# A minibinder interface with a LysR substrate-binding domain

The target is a LysR family substrate-binding domain-containing protein from Gilliamella.

Target sequence: MWLEQFSNCSPNCEIRLNHLPSSIQIDMLLEGSLQIGFVRLPVDSNLTTQSICQEMLALAIPENCHKDLSNILQKILNYYPLYQLDSNTYPCLTEQTELFLQNNQLSDHKIFVQGDMTTLLALVARGNAVAFIPQSMRQFLPVKVKLLTPEQNNIQWEIVMAWNSKINNDYRDNFIKIVNAHN

Starting binder: MARRRRRVRLGGALVEPPPRNAEEVEEAMEEVRRENRESGADGIVQLVADEADRFAVERFLLRLLR

Computed backbone of the complex, before any changes:
Amino acid sequence: MWLEQFSNCSPNCEIRLNHLPSSIQIDMLLEGSLQIGFVRLPVDSNLTTQSICQEMLALAIPENCHKDLSNILQKILNYYPLYQLDSNTYPCLTEQTELFLQNNQLSDHKIFVQGDMTTLLALVARGNAVAFIPQSMRQFLPVKVKLLTPEQNNIQWEIVMAWNSKINNDYRDNFIKIVNAHN
Amino acid sequence: MARRRRRVRLGGALVEPPPRNAEEVEEAMEEVRRENRESGADGIVQLVADEADRFAVERFLLRLLR
């Protein structure tokens, strides 16, 4: 749905969306094999950046989670097994999850690993898991999954559009103009 | 030539499935490099996001295009 709306504003423009970790994007931007990336701060100072949005962690929980559990993070983590995604594929999200747990003195909980987001959310929907995921996923959740945003010591990060201004590229520059014209 | 990976086409946008392991990350890097070399003058916009941030990026782009 959202990609359809994006395409309707630029009918002669084909958009291709790929996925790579921020660190790899930064290396590719510096070498010129990628012209535009959406990455997390901090970013190499040789790249030019423009802020896009902020993201934060939220805990995905079953919709049928009991009300007396839903406001107390420690009780939720004692009741449900905590899952996260594979750290090789999602290094930033898993790192932020582990930092959150350390900052809140919750590092004693076992963390189970699931390889992909779709399967992880299915486990949550069935009441067999909880997991920290980006808050922005609220719009895309299965019906039986809801989000709990931590109120204390949460982790937030800034996502920027990044490019190498030392490399000339008219397509990149035109895209940046489109972004700036619609701000 | 992205023949082996099923892309989802949504209103003219082509969305690659996210890589699931280190080998697929290497394949995605090579695909992005190839597309960067091949997609110059034809009105193609190549976007890359961290899988964990894709929905924030999608939400931003969606708001931009309204």

All structures and binding changes described here are computed predictions, not laboratory measurements.

## The central strand and its flanks

Round 1 makes the binder substitutions Ala49Trp/Leu62Tyr. Ala49 pairs its backbone with target Asn18 and Leu20, while Leu62 grazes target Trp2. The variant is predicted to bind about as well as the baseline, the starting design, which stays. Trp49 keeps the pairing and meets target Trp2, Leu17, His19 and Phe38, and Tyr62 lies against target Met1 and Trp2. Contacts lost elsewhere may offset this added surface.

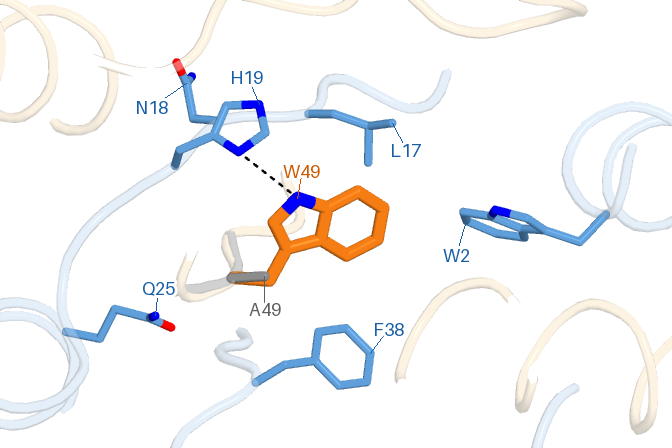
Ala49Trp near target Leu17, His19 and Phe38, with the old side chain gray, the new one orange and target residues blue. In every panel, a dashed line is a polar contact in that particular model; the text counts only contacts that most of the models share.

Round 2 tries Pro17Gln/Ala52Met. Pro17 skims target His19, and Ala52 skims target Leu93 and Pro134. With both installed, the binder is expected to equal the baseline. Gln17 remains peripheral, while Met52 reaches target Cys92, Leu93, Gln96 and Trp157, apparently to little advantage.

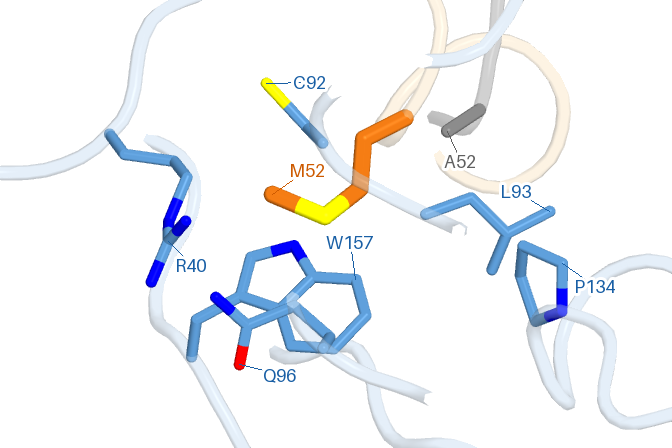
Ala52Met with target Cys92, Leu93, Gln96 and Trp157.

Round 3 introduces Asn36His/Arg59Glu. Asn36 hydrogen-bonds to target Gln35 and the Gly32 backbone, and Arg59 brushes target Ser136 and Gln139. Predicted affinity is lower. His36 keeps the Gly32 bond but loses Gln35, and Glu59 still makes only glancing contact. The missing bond or the charge reversal could be responsible.

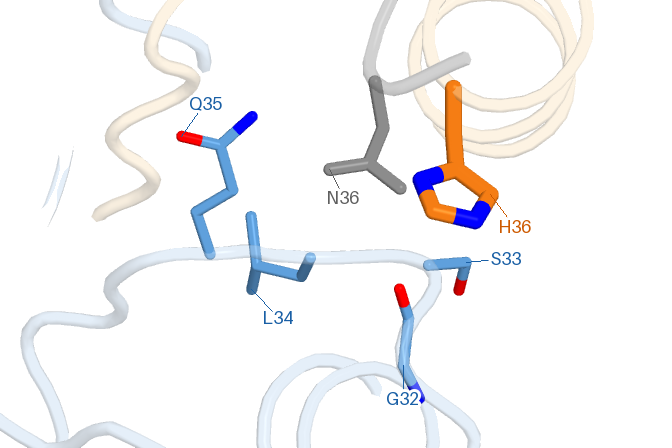
Asn36His beside target Gly32, Ser33 and Gln35.

Round 4 tests Ala49Arg/Leu65Asn, changing the strand-pairing alanine and a leucine that rests on target Phe6. Introducing them decreases the computed affinity. Arg49 hydrogen-bonds to target His19, and Asn65 leaves Phe6 for bonds with target Met1 and Trp2. Since tryptophan fits at 49, bulk alone is an unlikely cause; polar groups probably suit one or both of these largely nonpolar sites poorly.

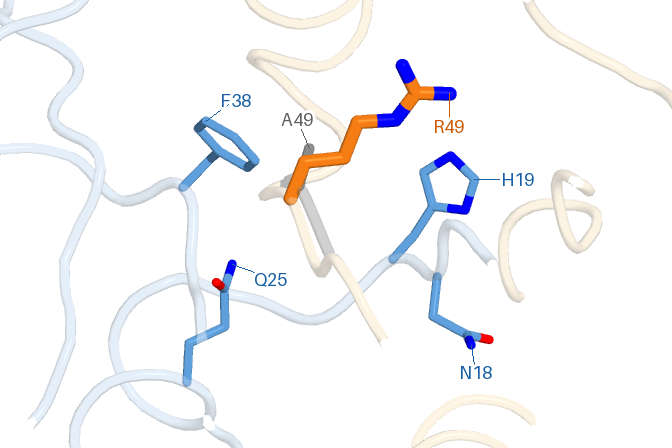
Ala49Arg near target Asn18, His19 and Phe38.

## Loops around the paired strands

Round 5 combines Pro17Thr/Pro18Ser/Gly43Met. Pro17 grazes target His19, Pro18 lies against it, and Gly43 pairs with the backbone of target Glu14. Affinity is estimated to fall far below the baseline's. Met43 keeps its pairing and touches target Asn12, but Ser18 loosens from His19, and binder Val45 and Leu64 lose target Phe175 and Val179. Removing consecutive prolines may relax a loop that positions the binder, though no substitution is isolated.

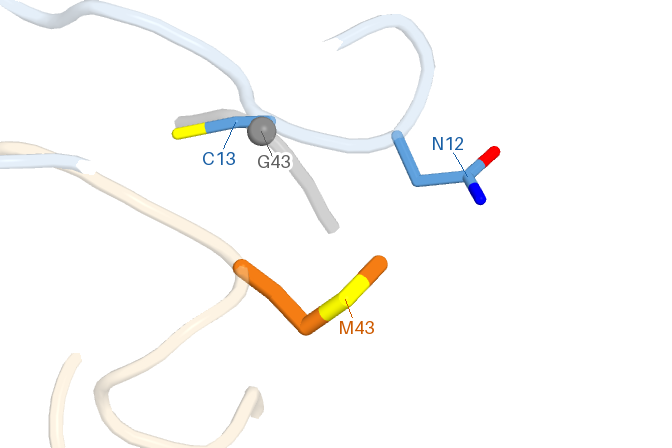
Gly43Met near target Asn12 and Cys13, with the old binder laid onto the new pose.

Round 6 makes Gly11Met/Asp42His. Gly11 only skims target Leu3, and Asp42 has no stable partner. The models suggest much the same binding. Neither new side chain engages the target consistently, which probably explains the indifference.

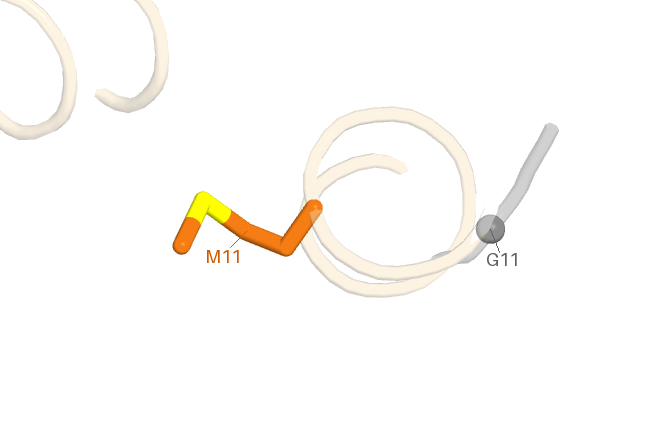
Gly11Met, with the old binder laid onto the new pose and no target residue close enough to draw.

Round 7 tries Arg20Leu/Glu58Arg. The Arg20 backbone hydrogen-bonds to target Thr89, and Glu58 brushes target Leu17. This variant is predicted to be a greatly inferior binder. Leu20 loses the Thr89 bond, and Arg58 meets target Phe140. Binder Leu14 also loses its backbone pairing with target Ile15 and Leu17, a plausible source of the damage, although neither substitution lies in that strand.

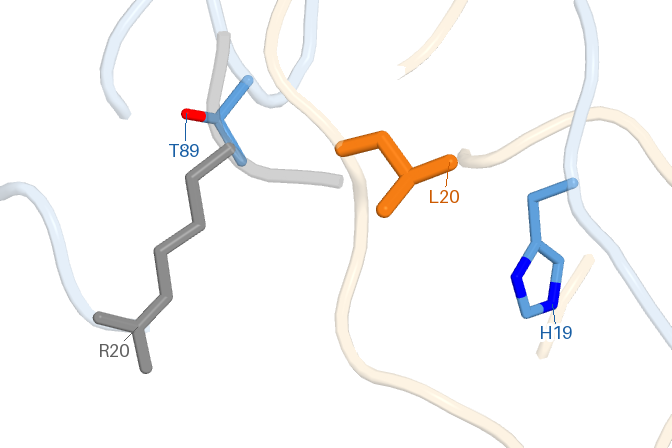
Arg20Leu near target His19 and Thr89.

Round 8 introduces Met29Arg/Asp53Gln. Met29 covers target Leu20 and Ile24, while Asp53 hydrogen-bonds to target Trp157 and touches Ile159. Expected affinity is essentially unchanged. Arg29 preserves the packing, presumably through its aliphatic stem, and adds target Met28. Gln53 trades the Trp157 bond for one to the backbone of target Val39.

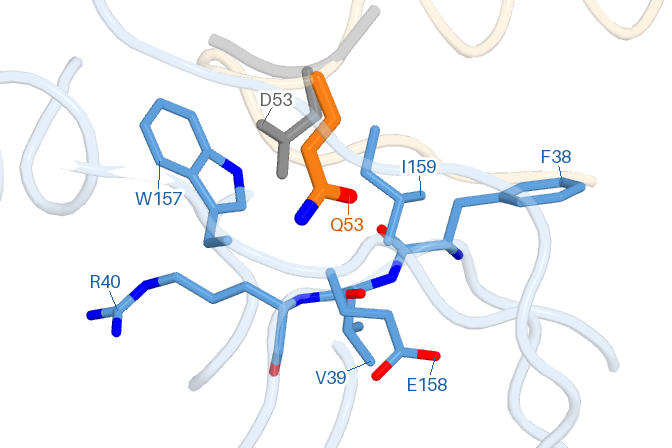
Asp53Gln among target Val39, Arg40, Trp157 and Ile159.

## The helices and the strand entrance

Round 9 tests Ile44Ser/Leu65Phe. Ile44 leans on target Arg16, and Leu65 on target Phe6. The pair increases the computed affinity and gives a new baseline. Ser44 touches target Glu14 and Arg16, and binder Asp42 gains a salt bridge to Arg16. Phe65 settles among target Phe6, Cys9, Ile15 and Phe175. Either a better polar fit near Arg16 or fuller hydrophobic packing could explain the gain.

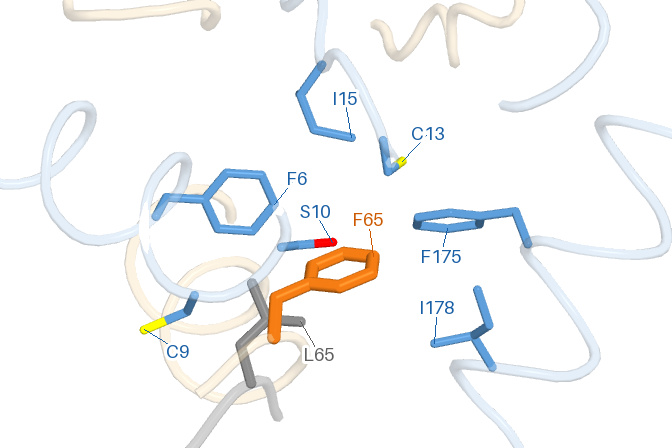
Leu65Phe among target Phe6, Cys9, Ile15 and Phe175.

Round 10 makes Met29Lys/Arg63Val. Met29 sits over target Leu20 and Ile24, and Arg63 has no lasting contact. Estimated affinity is close to the baseline's. Val63 merely grazes target Trp2. Lys29 retains the packing, as arginine does, suggesting that a long hydrocarbon stretch suffices here.

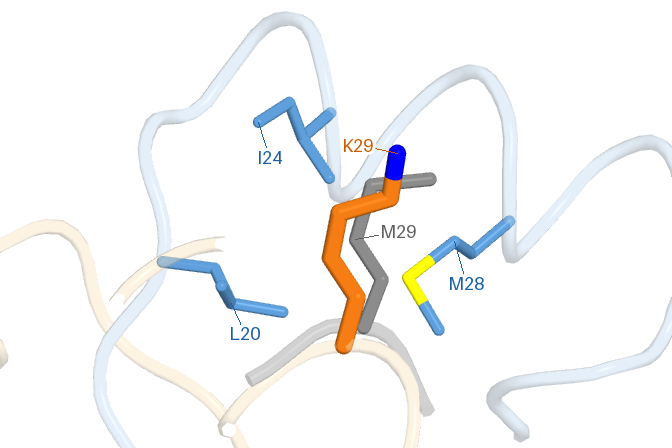
Met29Lys beside target Leu20, Ile24 and Met28.

Round 11 tries Arg7Gln/Phe65Leu. Arg7 has no steady partner, whereas Phe65 occupies the patch around target Phe6 and Phe175. The variant is modelled as binding about equally well. Gln7 stays unengaged, and Leu65 only brushes target Ile15. The ring thus seems dispensable, which points toward Ser44 as the useful part of round 9 without proving it.

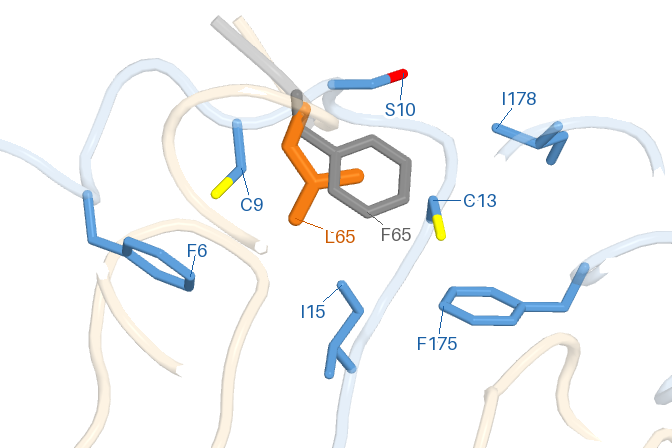
Phe65Leu near target Phe6, Ile15 and Phe175.

Round 12 introduces Glu31Arg/Val45Arg. Binder Glu31 skims target Asn18; Val45 touches target Cys13 and Phe175 and pairs with Glu14 and Arg16. The result is expected to be an equivalent binder. Arg31 hydrogen-bonds to Asn18, while Arg45 exchanges Phe175 for target Tyr171 and loses the Glu14 pairing. Gains and losses may cancel.

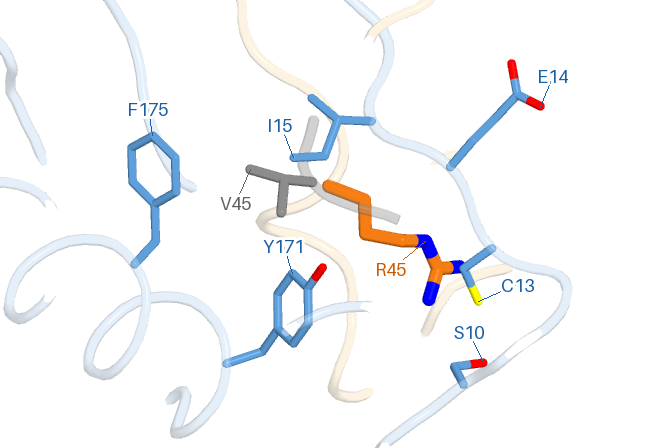
Val45Arg near target Cys13, Glu14, Tyr171 and Phe175.

## The turn and the neighboring strand

Round 13 tests Asp50Glu/Glu51Pro on the Ser44/Phe65 baseline. Asp50 hydrogen-bonds to target Ser22; Glu51 touches target Tyr90 and Pro91 and bonds to the backbone of Cys92 and Leu93. Predicted affinity is higher, and the variant becomes the baseline. Glu50 keeps Ser22, reaches target Pro21, Arg40 and Cys92, and gains a backbone bond with target Phe38. Pro51 nestles against target His19, Leu20, Pro21 and Tyr90. Longer reach and a stiffer turn may both contribute.

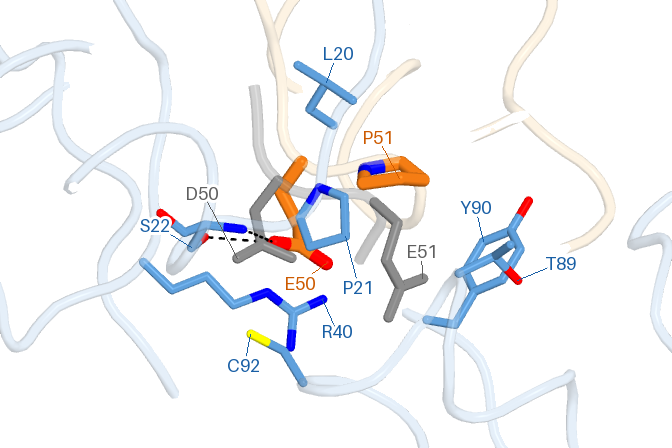
Asp50Glu/Glu51Pro among target Leu20, Pro21, Ser22, Arg40 and Tyr90.

Round 14 combines Ala13Val/Glu16Thr/Phe65Leu. Ala13 touches target Ile15, Glu16 makes backbone bonds to target Leu17 and His19, and Phe65 now contacts target Ile15 and Phe175. Together the substitutions increase the computed affinity, and all are carried forward. Val13 and Thr16 keep their predecessors' contacts, while Leu65 meets target Trp2, Leu3 and Ile15. Beta-branched residues favor strands, so they may steady the pairing, but their effect is not isolated.

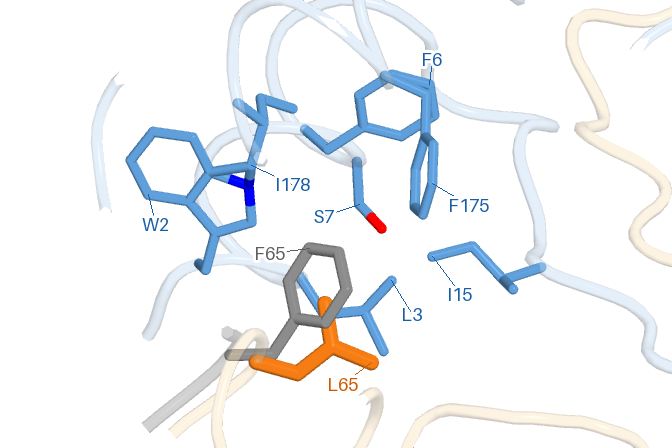
Phe65Leu among target Trp2, Leu3, Ile15 and Phe175.

## The surface around target Trp157 and Phe38

Round 15 makes Asp53Gln/Val57Ile. Asp53 now forms a salt bridge with target Arg40 and bonds to Trp157, but lies near the like-charged target Glu55. Val57 contacts target Leu17 and Phe38. Affinity is estimated to be near the baseline's. Ile57 keeps the same partners, and Gln53 rests against target Trp157 and Ile159. Removing the charge sheds both an attraction and a repulsion, which may balance.

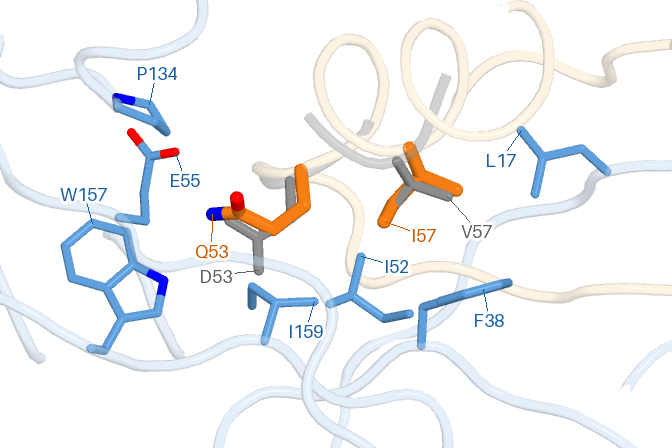
Asp53Gln/Val57Ile with target Leu17, Phe38, Trp157 and Ile159.

Round 16 tries Gly43Tyr/Asp53Tyr/Leu64Ile. Gly43 grazes target Glu14 and its surroundings, Asp53 bonds to target Arg40 and Trp157, and Leu64 touches target Trp2, Phe175, Val179 and His182. The models indicate similar binding. Tyr43 meets target Tyr171, Tyr53 spreads across target Val39, Arg40 and Cys92, and Ile64 loses Trp2 and His182. Tolerance of bulk at 43 suggests that the prolines mattered more in round 5.

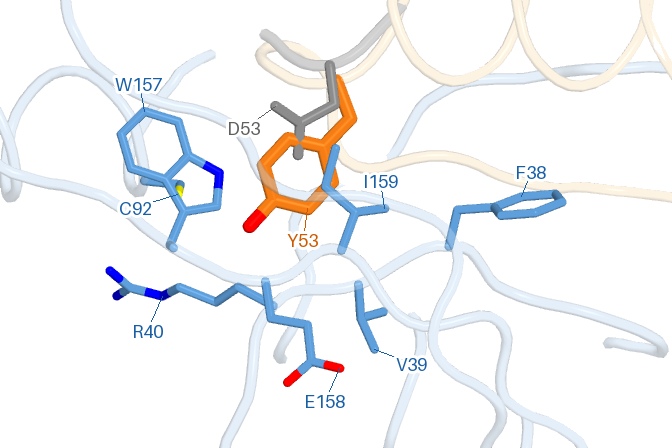
Asp53Tyr among target Val39, Arg40, Cys92 and Trp157.

Round 17 introduces Arg54Gln/Arg59His/Phe60Leu. Arg54 lies against target His19, Arg59 skims target Ser136 and Gln139, and Phe60 covers target Phe38, Ile52 and Val179. The binder is predicted to be equivalent. Gln54 retains His19, His59 hydrogen-bonds to Gln139, and Leu60 loses only Val179. A smaller hydrophobe apparently suffices in this combination.

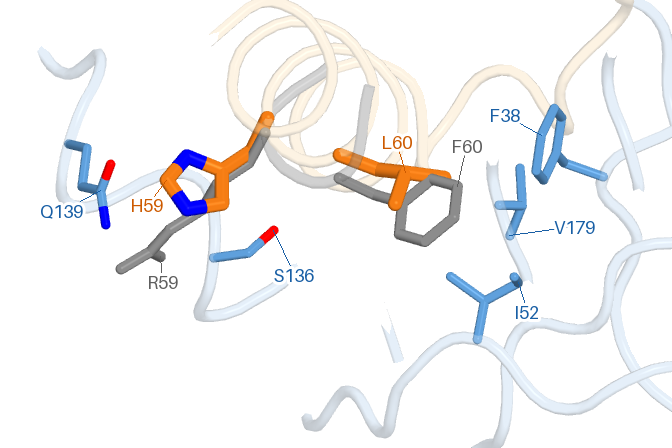
Arg59His/Phe60Leu near target Phe38, Ile52, Gln139 and Val179.

Round 18 tests Asp53Ser/Arg54Asn, replacing the partners of target Arg40 and His19. Expected affinity is about unchanged. Ser53 gives up the salt bridge but keeps target Trp157 and Ile159, and Asn54 still touches His19. Neither original charge appears essential.

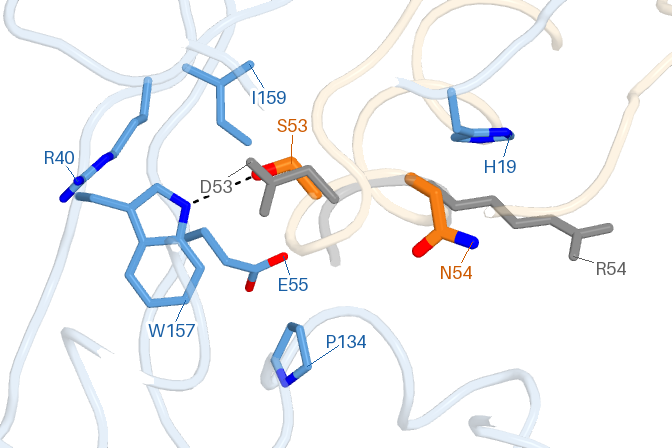
Asp53Ser/Arg54Asn with target His19, Arg40, Trp157 and Ile159.

## The interface as a whole

The best design is that of round 14, carrying Ala13Val/Glu16Thr/Ile44Ser/Asp50Glu/Glu51Pro, with leucine restored at 65. It is predicted to bind far better than the starting design, through a confidently modelled interface.

Final binder: MARRRRRVRLGGVLVTPPPRNAEEVEEAMEEVRRENRESGADGSVQLVAEPADRFAVERFLLRLLR

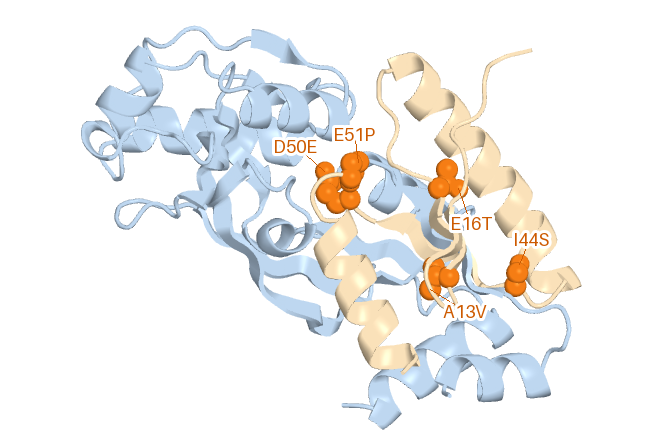
The final complex, with the target pale blue, the binder pale orange and side chains that differ from the start as orange spheres.

The predictions favor a binder whose residues 14–16 and 45–49 pair with the target strand from Glu14 to Leu20. They favor strand-forming valine and threonine at binder positions 13 and 16, a small polar serine at 44, and glutamate followed by proline at 50 and 51, although each was gained in combination. Hydrophobic binder side chains at 47, 57, 60, 64 and 65 cover the target surface that includes Trp2, Ile15, Phe38, Phe175 and Val179. Binder position 29 accepts long side chains, and 53 tolerates varied sizes.

The predictions disfavor the combinations that remove the Pro17–Pro18 pair, replace Arg20 and Glu58, swap Asn36 while reversing the charge at 59, or put polar residues at both 49 and 65. Extra bulk and contact alone bring little predicted benefit; preserving the paired backbones and the loops that position them appears to matter more.